User: How can a binder grip a mostly helical surface where acidic side chains and arginines lie among leucines and a methionine? Covering the greasy parts risks stripping water from the charged ones. The target is a putative phosphoglycerate mutase from Bacillales, and the binder is a nanobody.

Target: MRIGLIRHGRTEWNALGKIQGQTDTPLNEEGVRQAHALANRLLAEGQQWDGVVSSDLMRASETARIIASTLGIPQLPSDARLRERYFGVIEGTTEAERLAKWGANWRSADCGQESDLELRTRALSFVEDAMERYPGQNLLAVTHGSLLAQLLKGLCEELEDKPIGNMAFSIFERDDNRWRPLLHNCTLHLDQIQAESSKL

Starting nanobody: QVQLVETGGGLVQPGGSLRLSCTASGFISRLRNITWYRQAPGKQRELVAVIFSLSGIINYTDSVRGRFTISRDNTKNMVYLQMNSLKPEDTAVYYCNVLGEDSWGQGTQVTVSS

Modelled complex:
């Protein structure tokens, strides 16, 4: 079994530096282009993917729809365990606003946000159920930055903890007793978009 | 429905150890992701540890990492929480459950006091 893990495409709140959490924001035009870039890469690489699952938040489900449509594979029912971290009262805020209200330690303030363990646990629960429900199948999963960072740690603690960009792509293969990374945090499909955009 | 029962709590000095046990009315091997939670007086119940049955992945809350060990023994029909280097802040009622279930047993009291 392989799981391909994808952070959704860019949104206006990404561009504005606003925390989104579980606030349901849509893809922007760049985000749509980014999703097509990965979908076209996947089509060209010719690996067999059996379906695409996503968070039920529209930025993830729309990214999954573009991929599924381009590959001609099923878009599976969304799964709320793939939602971004719930950030509580800081959702919709910029860093300047957070610094003004909670100071430099705003990440440690009690804002009602999910813990790392809560986030990692629900992400791993999704993978556990996918192993039972889709044995031997290759799945793509579209999710969010904070969830993906915790899921990567849960699957392979040895991986370098780098920032995860929009449309970053990772692949894990299930061996008998572990998840083996085949690809980590790859954005090569976005380089083609930037080269083409600079020529227009 | 499978019922889960917690045992092994008690009074212990700081730095001491306890082993909590979780037993099931049915086969624990048929249960998926087993958790330990704890609830201190006046606080919400918090996740302490989880063991995933298919992957074998184990997660802990940061405050217990390196001190607590969750394990599962399907042949004895048991899940354990080995608690070492206990601190006063570990004082709570401890519960085992299936991940995502909101039906709870009585739990087992752990008190860490000099």
């Amino acid at each position: 079994m392989r799981i391909g893990l994808i952070r959704h495409g860019r949104t206006e709140w990404n561009a504005l530096g606003k925390i989104q959490g579980q606030t349901d924001t849509p893809l922007n035009e760049e985000g749509v282009r980014q999703a097509h870039a990965l979908a076209n890469r996947l089509l060209a690489e010719g690996q067999q993917w059996d379906g695409v699952v996503s968070s039920d938040l529209m930025r993830a489900s729309e990214t999954a729809r573009i991929i599924a449509s381009t590959l001609g594979i099923p878009q599976l029912p969304s799964d709320a365990r793939l939602r971004e971290r719930y950030f509580g009262v800081i959702e919709g805020t910029t860093e300047a606003e957070r610094l003004a209200k909670w100071g430099a330690n705003w990440r440690s303030a009690d804002c009602g946000q999910e813990s790392d363990l809560e986030l990692r646990t629900r992400a791993l629960s999704f993978v556990e159920d996918a192993m039972e429900r889709y044995p031997g199948q290759n799945l793509l999963a579209v999710t969010h930055g904070s969830l993906l960072a915790q899921l990567l740690k849960g699957l392979c603690e040895e991986l370098e903890d780098k920032p995860i960009g929009n449309m970053a792509f990772s692949i894990f293969e299930r061996d008998d007793n572990r998840w083996r990374p085949l690809l980590h945090n790859c954005t090569l499909h976005l380089d083609q978009i930037q080269a083409e955009s600079s020529k227009l | 429905q499978v019922q889960l029962v917690e045992t092994g709590g008690g009074l212990v000095q700081p730095g001491g150890s306890l082993r909590l046990s979780c037993t099931a009315s049915g086969f624990i091997s048929r249960l998926r992701n087993i958790t330990w939670y704890r609830q201190a007086p006046g606080k919400q119940r918090e996740l302490v540890a989880v063991i995933f049955s298919l992957s074998g992945i184990i997660n802990y809350t940061d405050s217990v990492r390196g001190r607590f060990t969750i394990s599962r023994d399907n042949t004895k029909n048991m899940v354990y929480l080995q608690m070492n280097s206990l601190k006063p802040e570990d004082t709570a009622v401890y519960y085992c459950n299936v991940l995502g279930e909101d039906s709870w047993g009585q739990g087992t009291q752990v008190t860490v006091s000099s």

Model: Buried charges generally need new partners. Here the binder's CDR2 loop lies along the target's Thr121 to Glu132 and hydrogen bonds to Glu128, flanked by CDR1, CDR3 and framework residues. Numbering is sequential along each chain, not an antibody scheme, so residues from 117 upward are always the target's. All structures and binding effects are computed, with no experimental measurements. Each round is compared with the baseline, the best design so far.

User: What is the expected outcome of S53T with S55G?

Model: Binding is likely much impaired. The binder's Ser53 and Ser55 hydrogen bond to the target's Glu128, and Ser55 also to Arg174. The variant has no reliable pose. Threonine's branch or glycine's flexibility may unsettle this part of CDR2.

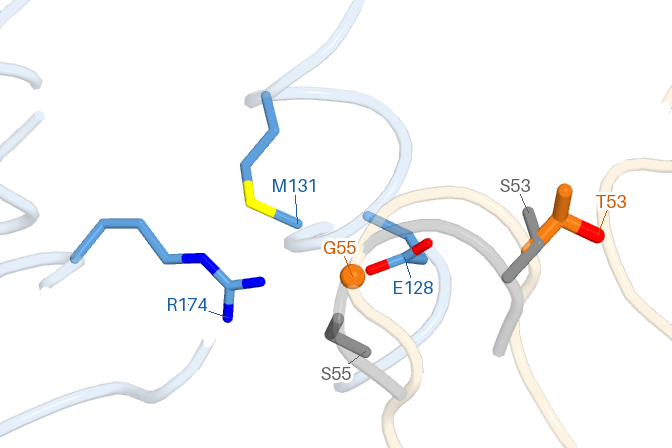
S53T and S55G near Glu128, Met131 and Arg174, with old side chains gray, new ones orange and target residues blue. In every panel, a dashed line is a polar contact in that particular model; the discussion ignores those that don't recur across predictions.

User: How would predicted binding shift with F52L and S55N?

Model: It would likely weaken sharply. Phe52 in CDR2 covers the target's Thr121, Leu124, Ser125 and Glu128, but the variant finds no dependable placement. Leucine may cover too little, or asparagine may fit poorly where serine bonds.

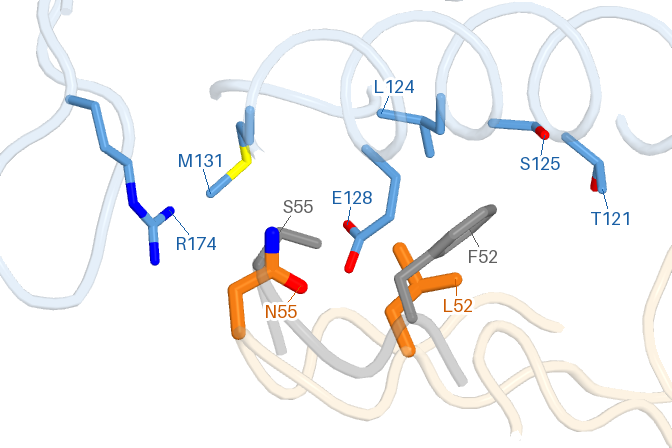
F52L and S55N, overlaid on the earlier pose, near Leu124, Glu128 and Arg174.

User: True or false: with R32L and S53K, the binder is no longer predicted to bind as well as the baseline.

Model: False; it is expected to bind about as well. Leu32 in CDR1 gives up arginine's salt bridge to the target's Glu132, while Lys53 forms one and rests against Glu128. The relocated charge may compensate. The baseline stays.

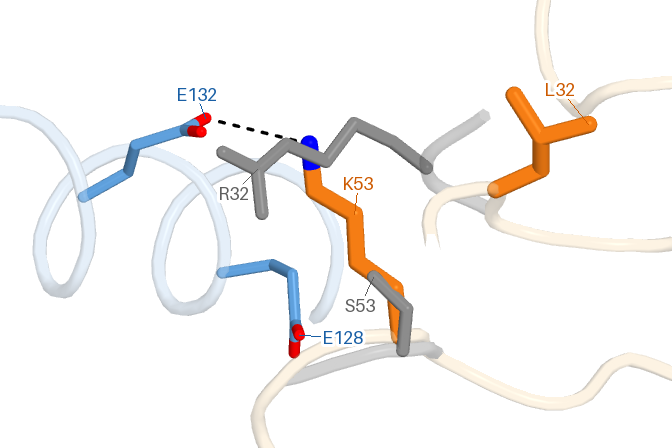
R32L and S53K beside Glu128 and Glu132.

User: What is expected from S53R alone?

Model: Binding is likely comparable, so it is not adopted. Arg53 keeps serine's backbone hydrogen bond to Glu128 and adds a salt bridge to Glu132, while the binder's Arg32 gains one to Asp129. Such pairs may barely repay the cost of shedding water.

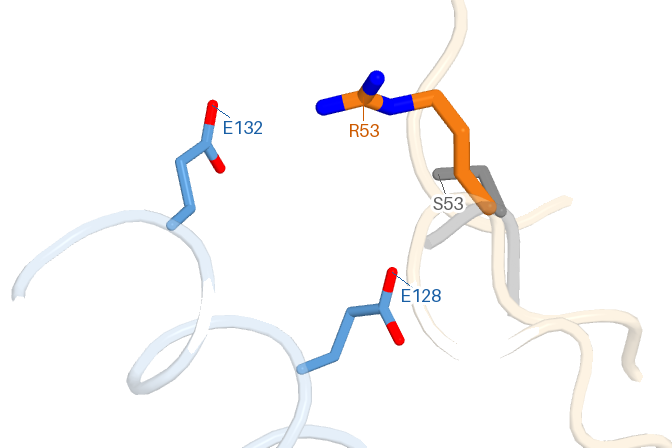
S53R beside Glu128 and Glu132.

User: How would L54H shift the prediction?

Model: Binding would likely weaken. Like Leu54 in CDR2, histidine bonds through its backbone to the target's Glu128 and lies against Glu128, Met131 and Glu132. The unchanged contacts don't explain the loss, though a polar ring may suit methionine and the glutamates' carbon stems less well.

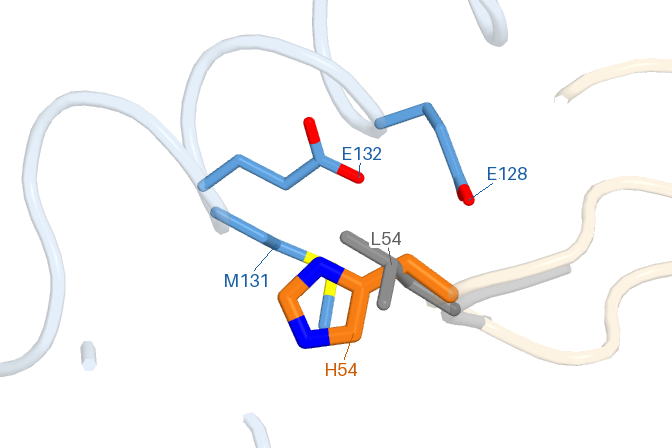
L54H against Glu128, Met131 and Glu132.

User: True or false: L54N lowers predicted binding.

Model: True, it is expected to bind less well. Asn54 adds a hydrogen bond to the backbone of Glu128 but loses leucine's packing on Met131 and Glu132. Together with histidine, this suggests the position prefers a nonpolar side chain.

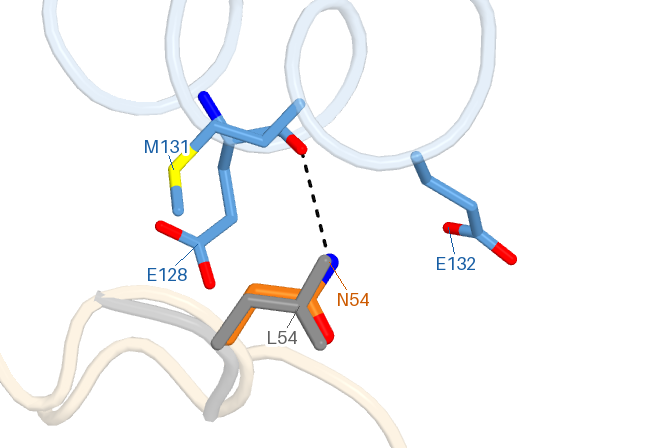
L54N near Glu128, Met131 and Glu132.

User: What is the expected outcome of N59Q with L99I?

Model: Binding is likely improved, and this becomes the baseline. Asn59 in CDR2 only grazes the target, whereas the longer glutamine hydrogen bonds to Arg120 and lies against it and Leu124. Ile99 in CDR3 touches Thr121 as leucine does. The binder's Arg32 also gains a salt bridge to Asp129, and its framework Leu47 reaches Glu118. Glutamine's reach is a plausible cause, but neither substitution is tested alone.

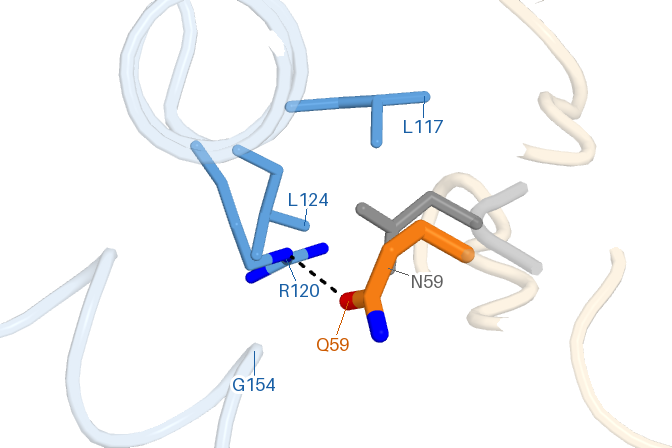
N59Q near Leu117, Arg120 and Leu124.

User: How would predicted binding respond to Q59M?

Model: It would likely weaken. Methionine keeps the packing on Arg120 and Leu124 and adds Thr121, but loses the hydrogen bond. The binder's Leu47 leaves Glu118, and Leu54 replaces Ser55 against Met131. Length alone seems insufficient, and glutamine's amide probably matters.

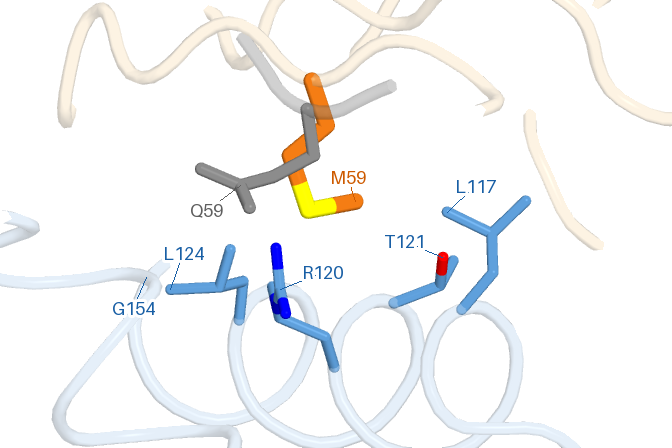
Q59M near Arg120, Thr121 and Leu124.

User: True or false: F52M with I57M falls short of the baseline in predicted binding.

Model: True, by a wide margin. Met52 loses phenylalanine's contact with the target's Ser125, while Met57, also in CDR2, keeps Leu124 and adds Trp179. Ser53 loses its backbone bond to Glu128, and Ser55 its hold on Arg174 and Met131. The flexible methionines may brace the loop poorly.

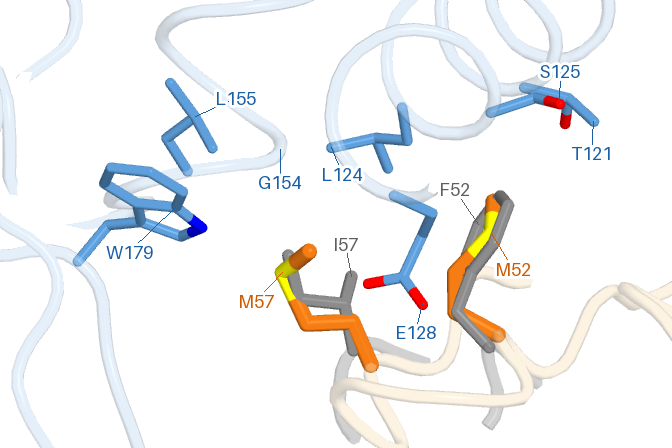
F52M and I57M near Leu124, Ser125, Glu128 and Trp179.

User: What is expected from L31F with N33D?

Model: Binding is likely improved, and both CDR1 substitutions join the baseline. Neither leucine nor phenylalanine at 31 touches the target consistently. Asn33 only brushes Ser125, and Asp33 sits near Glu128 and Asp129, where like charges should repel. The binder's Leu54 regains Met131, but the contacts don't really explain the gain.

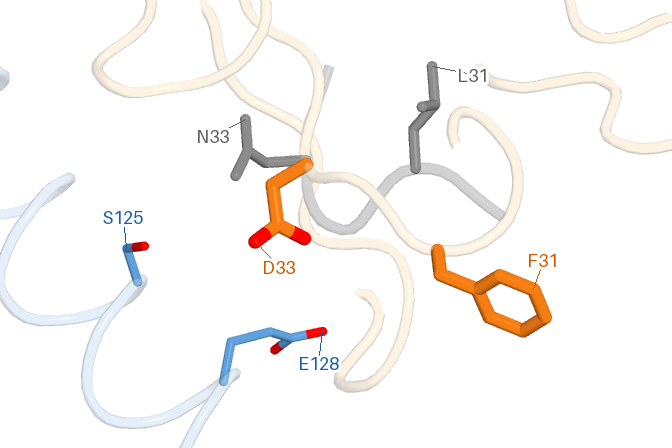
L31F and N33D, with the target's Ser125 and Glu128.

User: How would V50M with I99F shift the prediction?

Model: Binding would likely weaken greatly. Met50 in CDR2 meets the target's Thr121 as valine does, and Phe99 adds Arg122 to isoleucine's contacts with Thr121 and Ser125. However, the binder's Phe52 loses Thr121, so the added bulk may crowd it away.

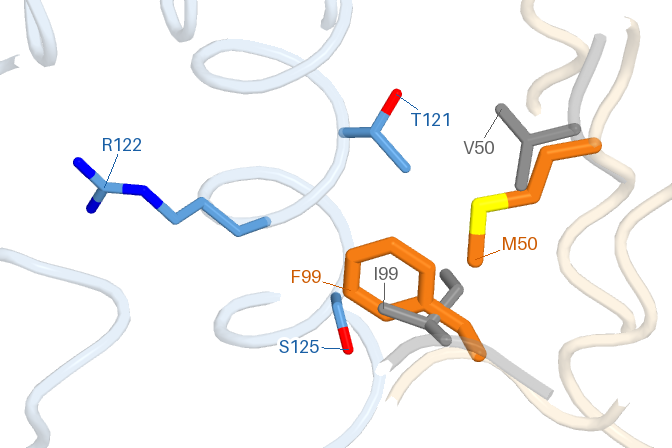
V50M and I99F around Thr121, Arg122 and Ser125.

User: True or false: L54F with I99A lowers predicted binding.

Model: True, and severely. No reliable pose remains to replace Leu54's fit against Met131 and the glutamates, or Ile99's against Thr121 and Ser125. Phenylalanine may be too large, alanine too small, or both.

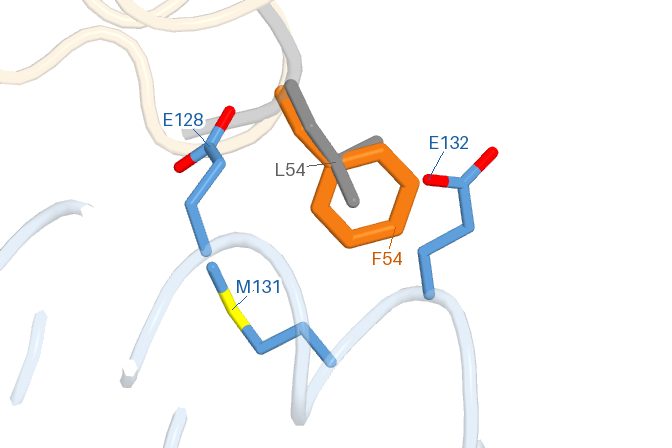
L54F near Glu128, Met131 and Glu132.

User: What is the expected outcome of F52V with L54E?

Model: Binding is likely much impaired, and the variant cannot be placed with confidence. Valine lacks the ring that spans the target's Thr121 to Glu128, and Glu54 would put a negative charge where leucine lies between Glu128 and Glu132. Either could be responsible.

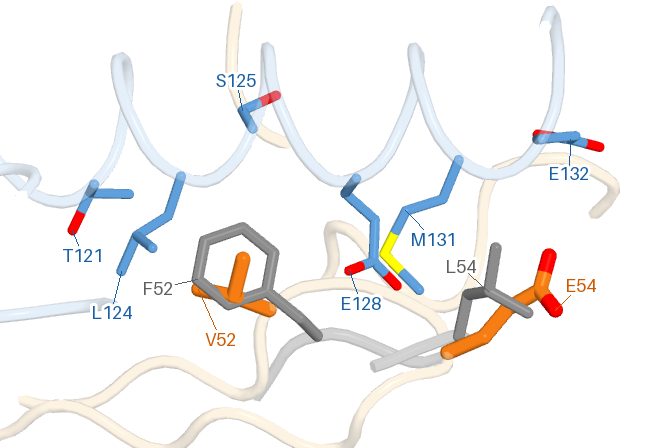
F52V and L54E, overlaid on the earlier pose, near Leu124, Glu128 and Glu132.

User: How would predicted binding shift with S55G and I57L?

Model: It would likely drop steeply. Leu57 touches the target's Leu124 as isoleucine does, but Gly55 loses serine's bonds to Glu128 and Arg174 and its contact with Met131, only skimming Arg174 and Asn177. That loss is the likelier cause, though it is not isolated.

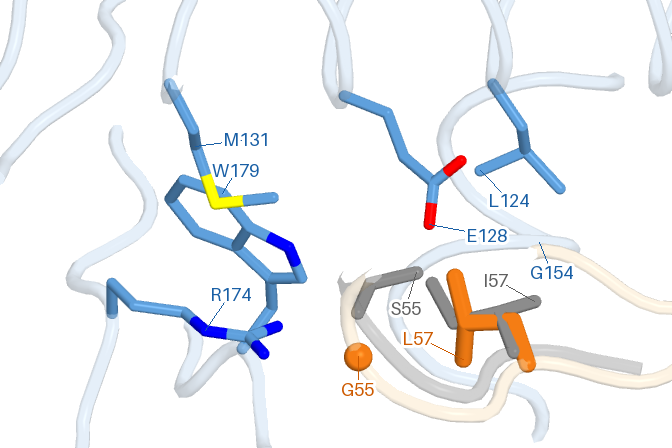
S55G and I57L near Leu124, Glu128, Met131 and Arg174.

User: True or false: with L54F and S55R, predicted binding falls below the baseline.

Model: True, far below, with no trustworthy pose. Both substitutions add bulk where leucine and serine fit against the target's Glu128 and Met131. Arginine could pair with a glutamate, but it might also repel Arg174.

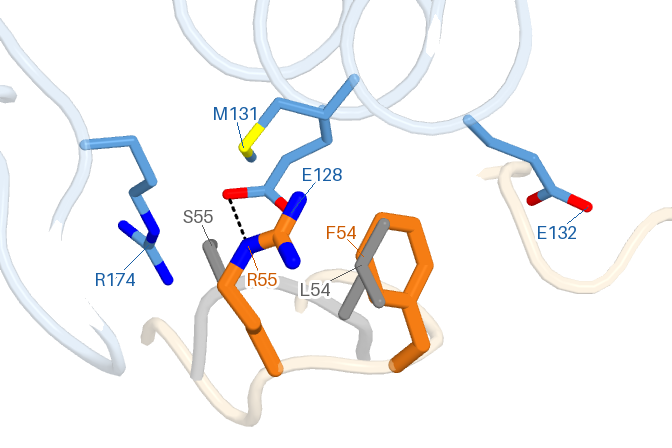
L54F and S55R near Glu128, Met131, Glu132 and Arg174.

User: What is expected from I34V?

Model: Binding is likely improved, and Val34 enters the baseline. Neither side chain at this CDR1 position makes lasting contact with the target, so contacts offer no explanation. Removing a methyl group may adjust the nanobody's internal packing.

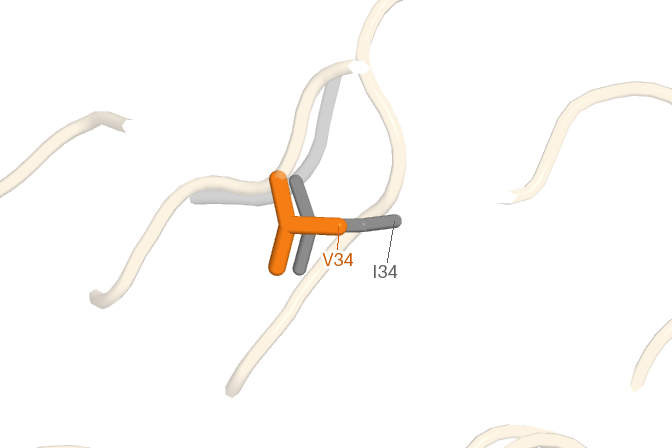
I34V, with no target residue close enough to draw.

User: How would S55Y with Q59F shift the prediction?

Model: Binding would likely weaken sharply, and no dependable pose emerges. Tyrosine is probably too large for serine's place by the target's Glu128 and Arg174, and phenylalanine cannot make glutamine's hydrogen bond to Arg120.

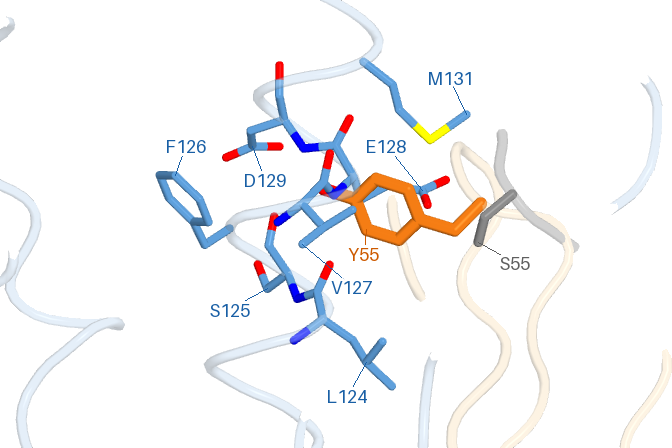
S55Y, overlaid on the earlier pose, near Leu124, Glu128 and Met131.

User: True or false: R30D lowers predicted binding.

Model: False; it is expected to bind about as well. Arg30 in CDR1 forms a salt bridge with the target's Asp129, while aspartate makes no lasting contact. That pairing appears dispensable, but with no gain the baseline stays.

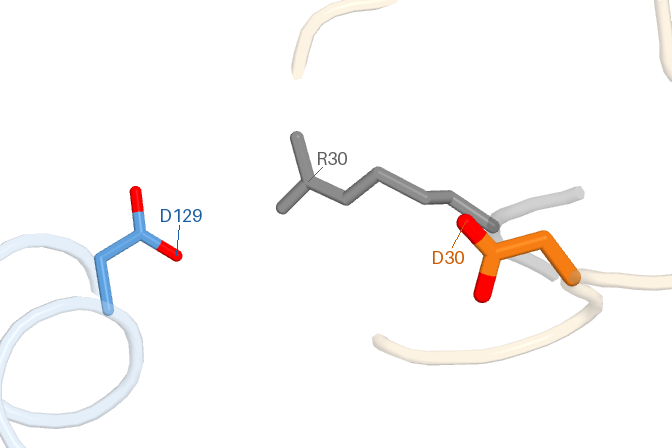
R30D near Asp129.

User: Which design comes out best overall?

Model: The one carrying L31F, N33D, I34V, N59Q and L99I. It is predicted to bind far better than the starting nanobody, with a confidently modelled interface.

Final nanobody: QVQLVETGGGLVQPGGSLRLSCTASGFISRFRDVTWYRQAPGKQRELVAVIFSLSGIIQYTDSVRGRFTISRDNTKNMVYLQMNSLKPEDTAVYYCNVIGEDSWGQGTQVTVSS

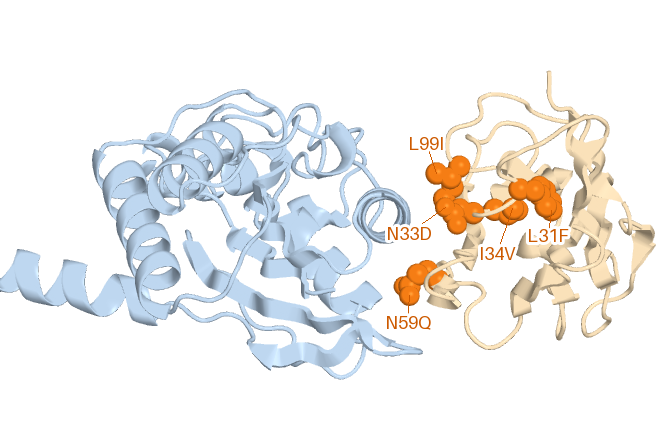
The final complex, with the target pale blue, the binder pale orange and side chains that differ from the start as orange spheres.

User: What does this target want from a binder?

Model: The predictions favor a CDR2 that packs along the helix while hydrogen bonding to the target's Glu128. That means aromatic Phe52 over Thr121, Leu124 and Ser125, nonpolar Leu54 against Met131, and small, polar Ser55 bonding to Glu128 and Arg174. Every variant altering 52 or 55 fares far worse, although each also carries another substitution. At 59, glutamine's amide is favored for reaching Arg120.

Around that core, the best design keeps moderately sized aliphatic side chains at 47, 50, 57 and 99. It also has Val34 and the Phe31 and Asp33 pair in CDR1, whose predicted benefits the contacts don't explain. Position 53 tolerates arginine, but adding or removing salt bridges to Asp129 and Glu132 changes predicted binding little.

The predictions argue against polar residues at 54, glycine or bulk at 55, losing the ring at 52, a purely nonpolar side chain at 59, and enlarging 50 and 99 together.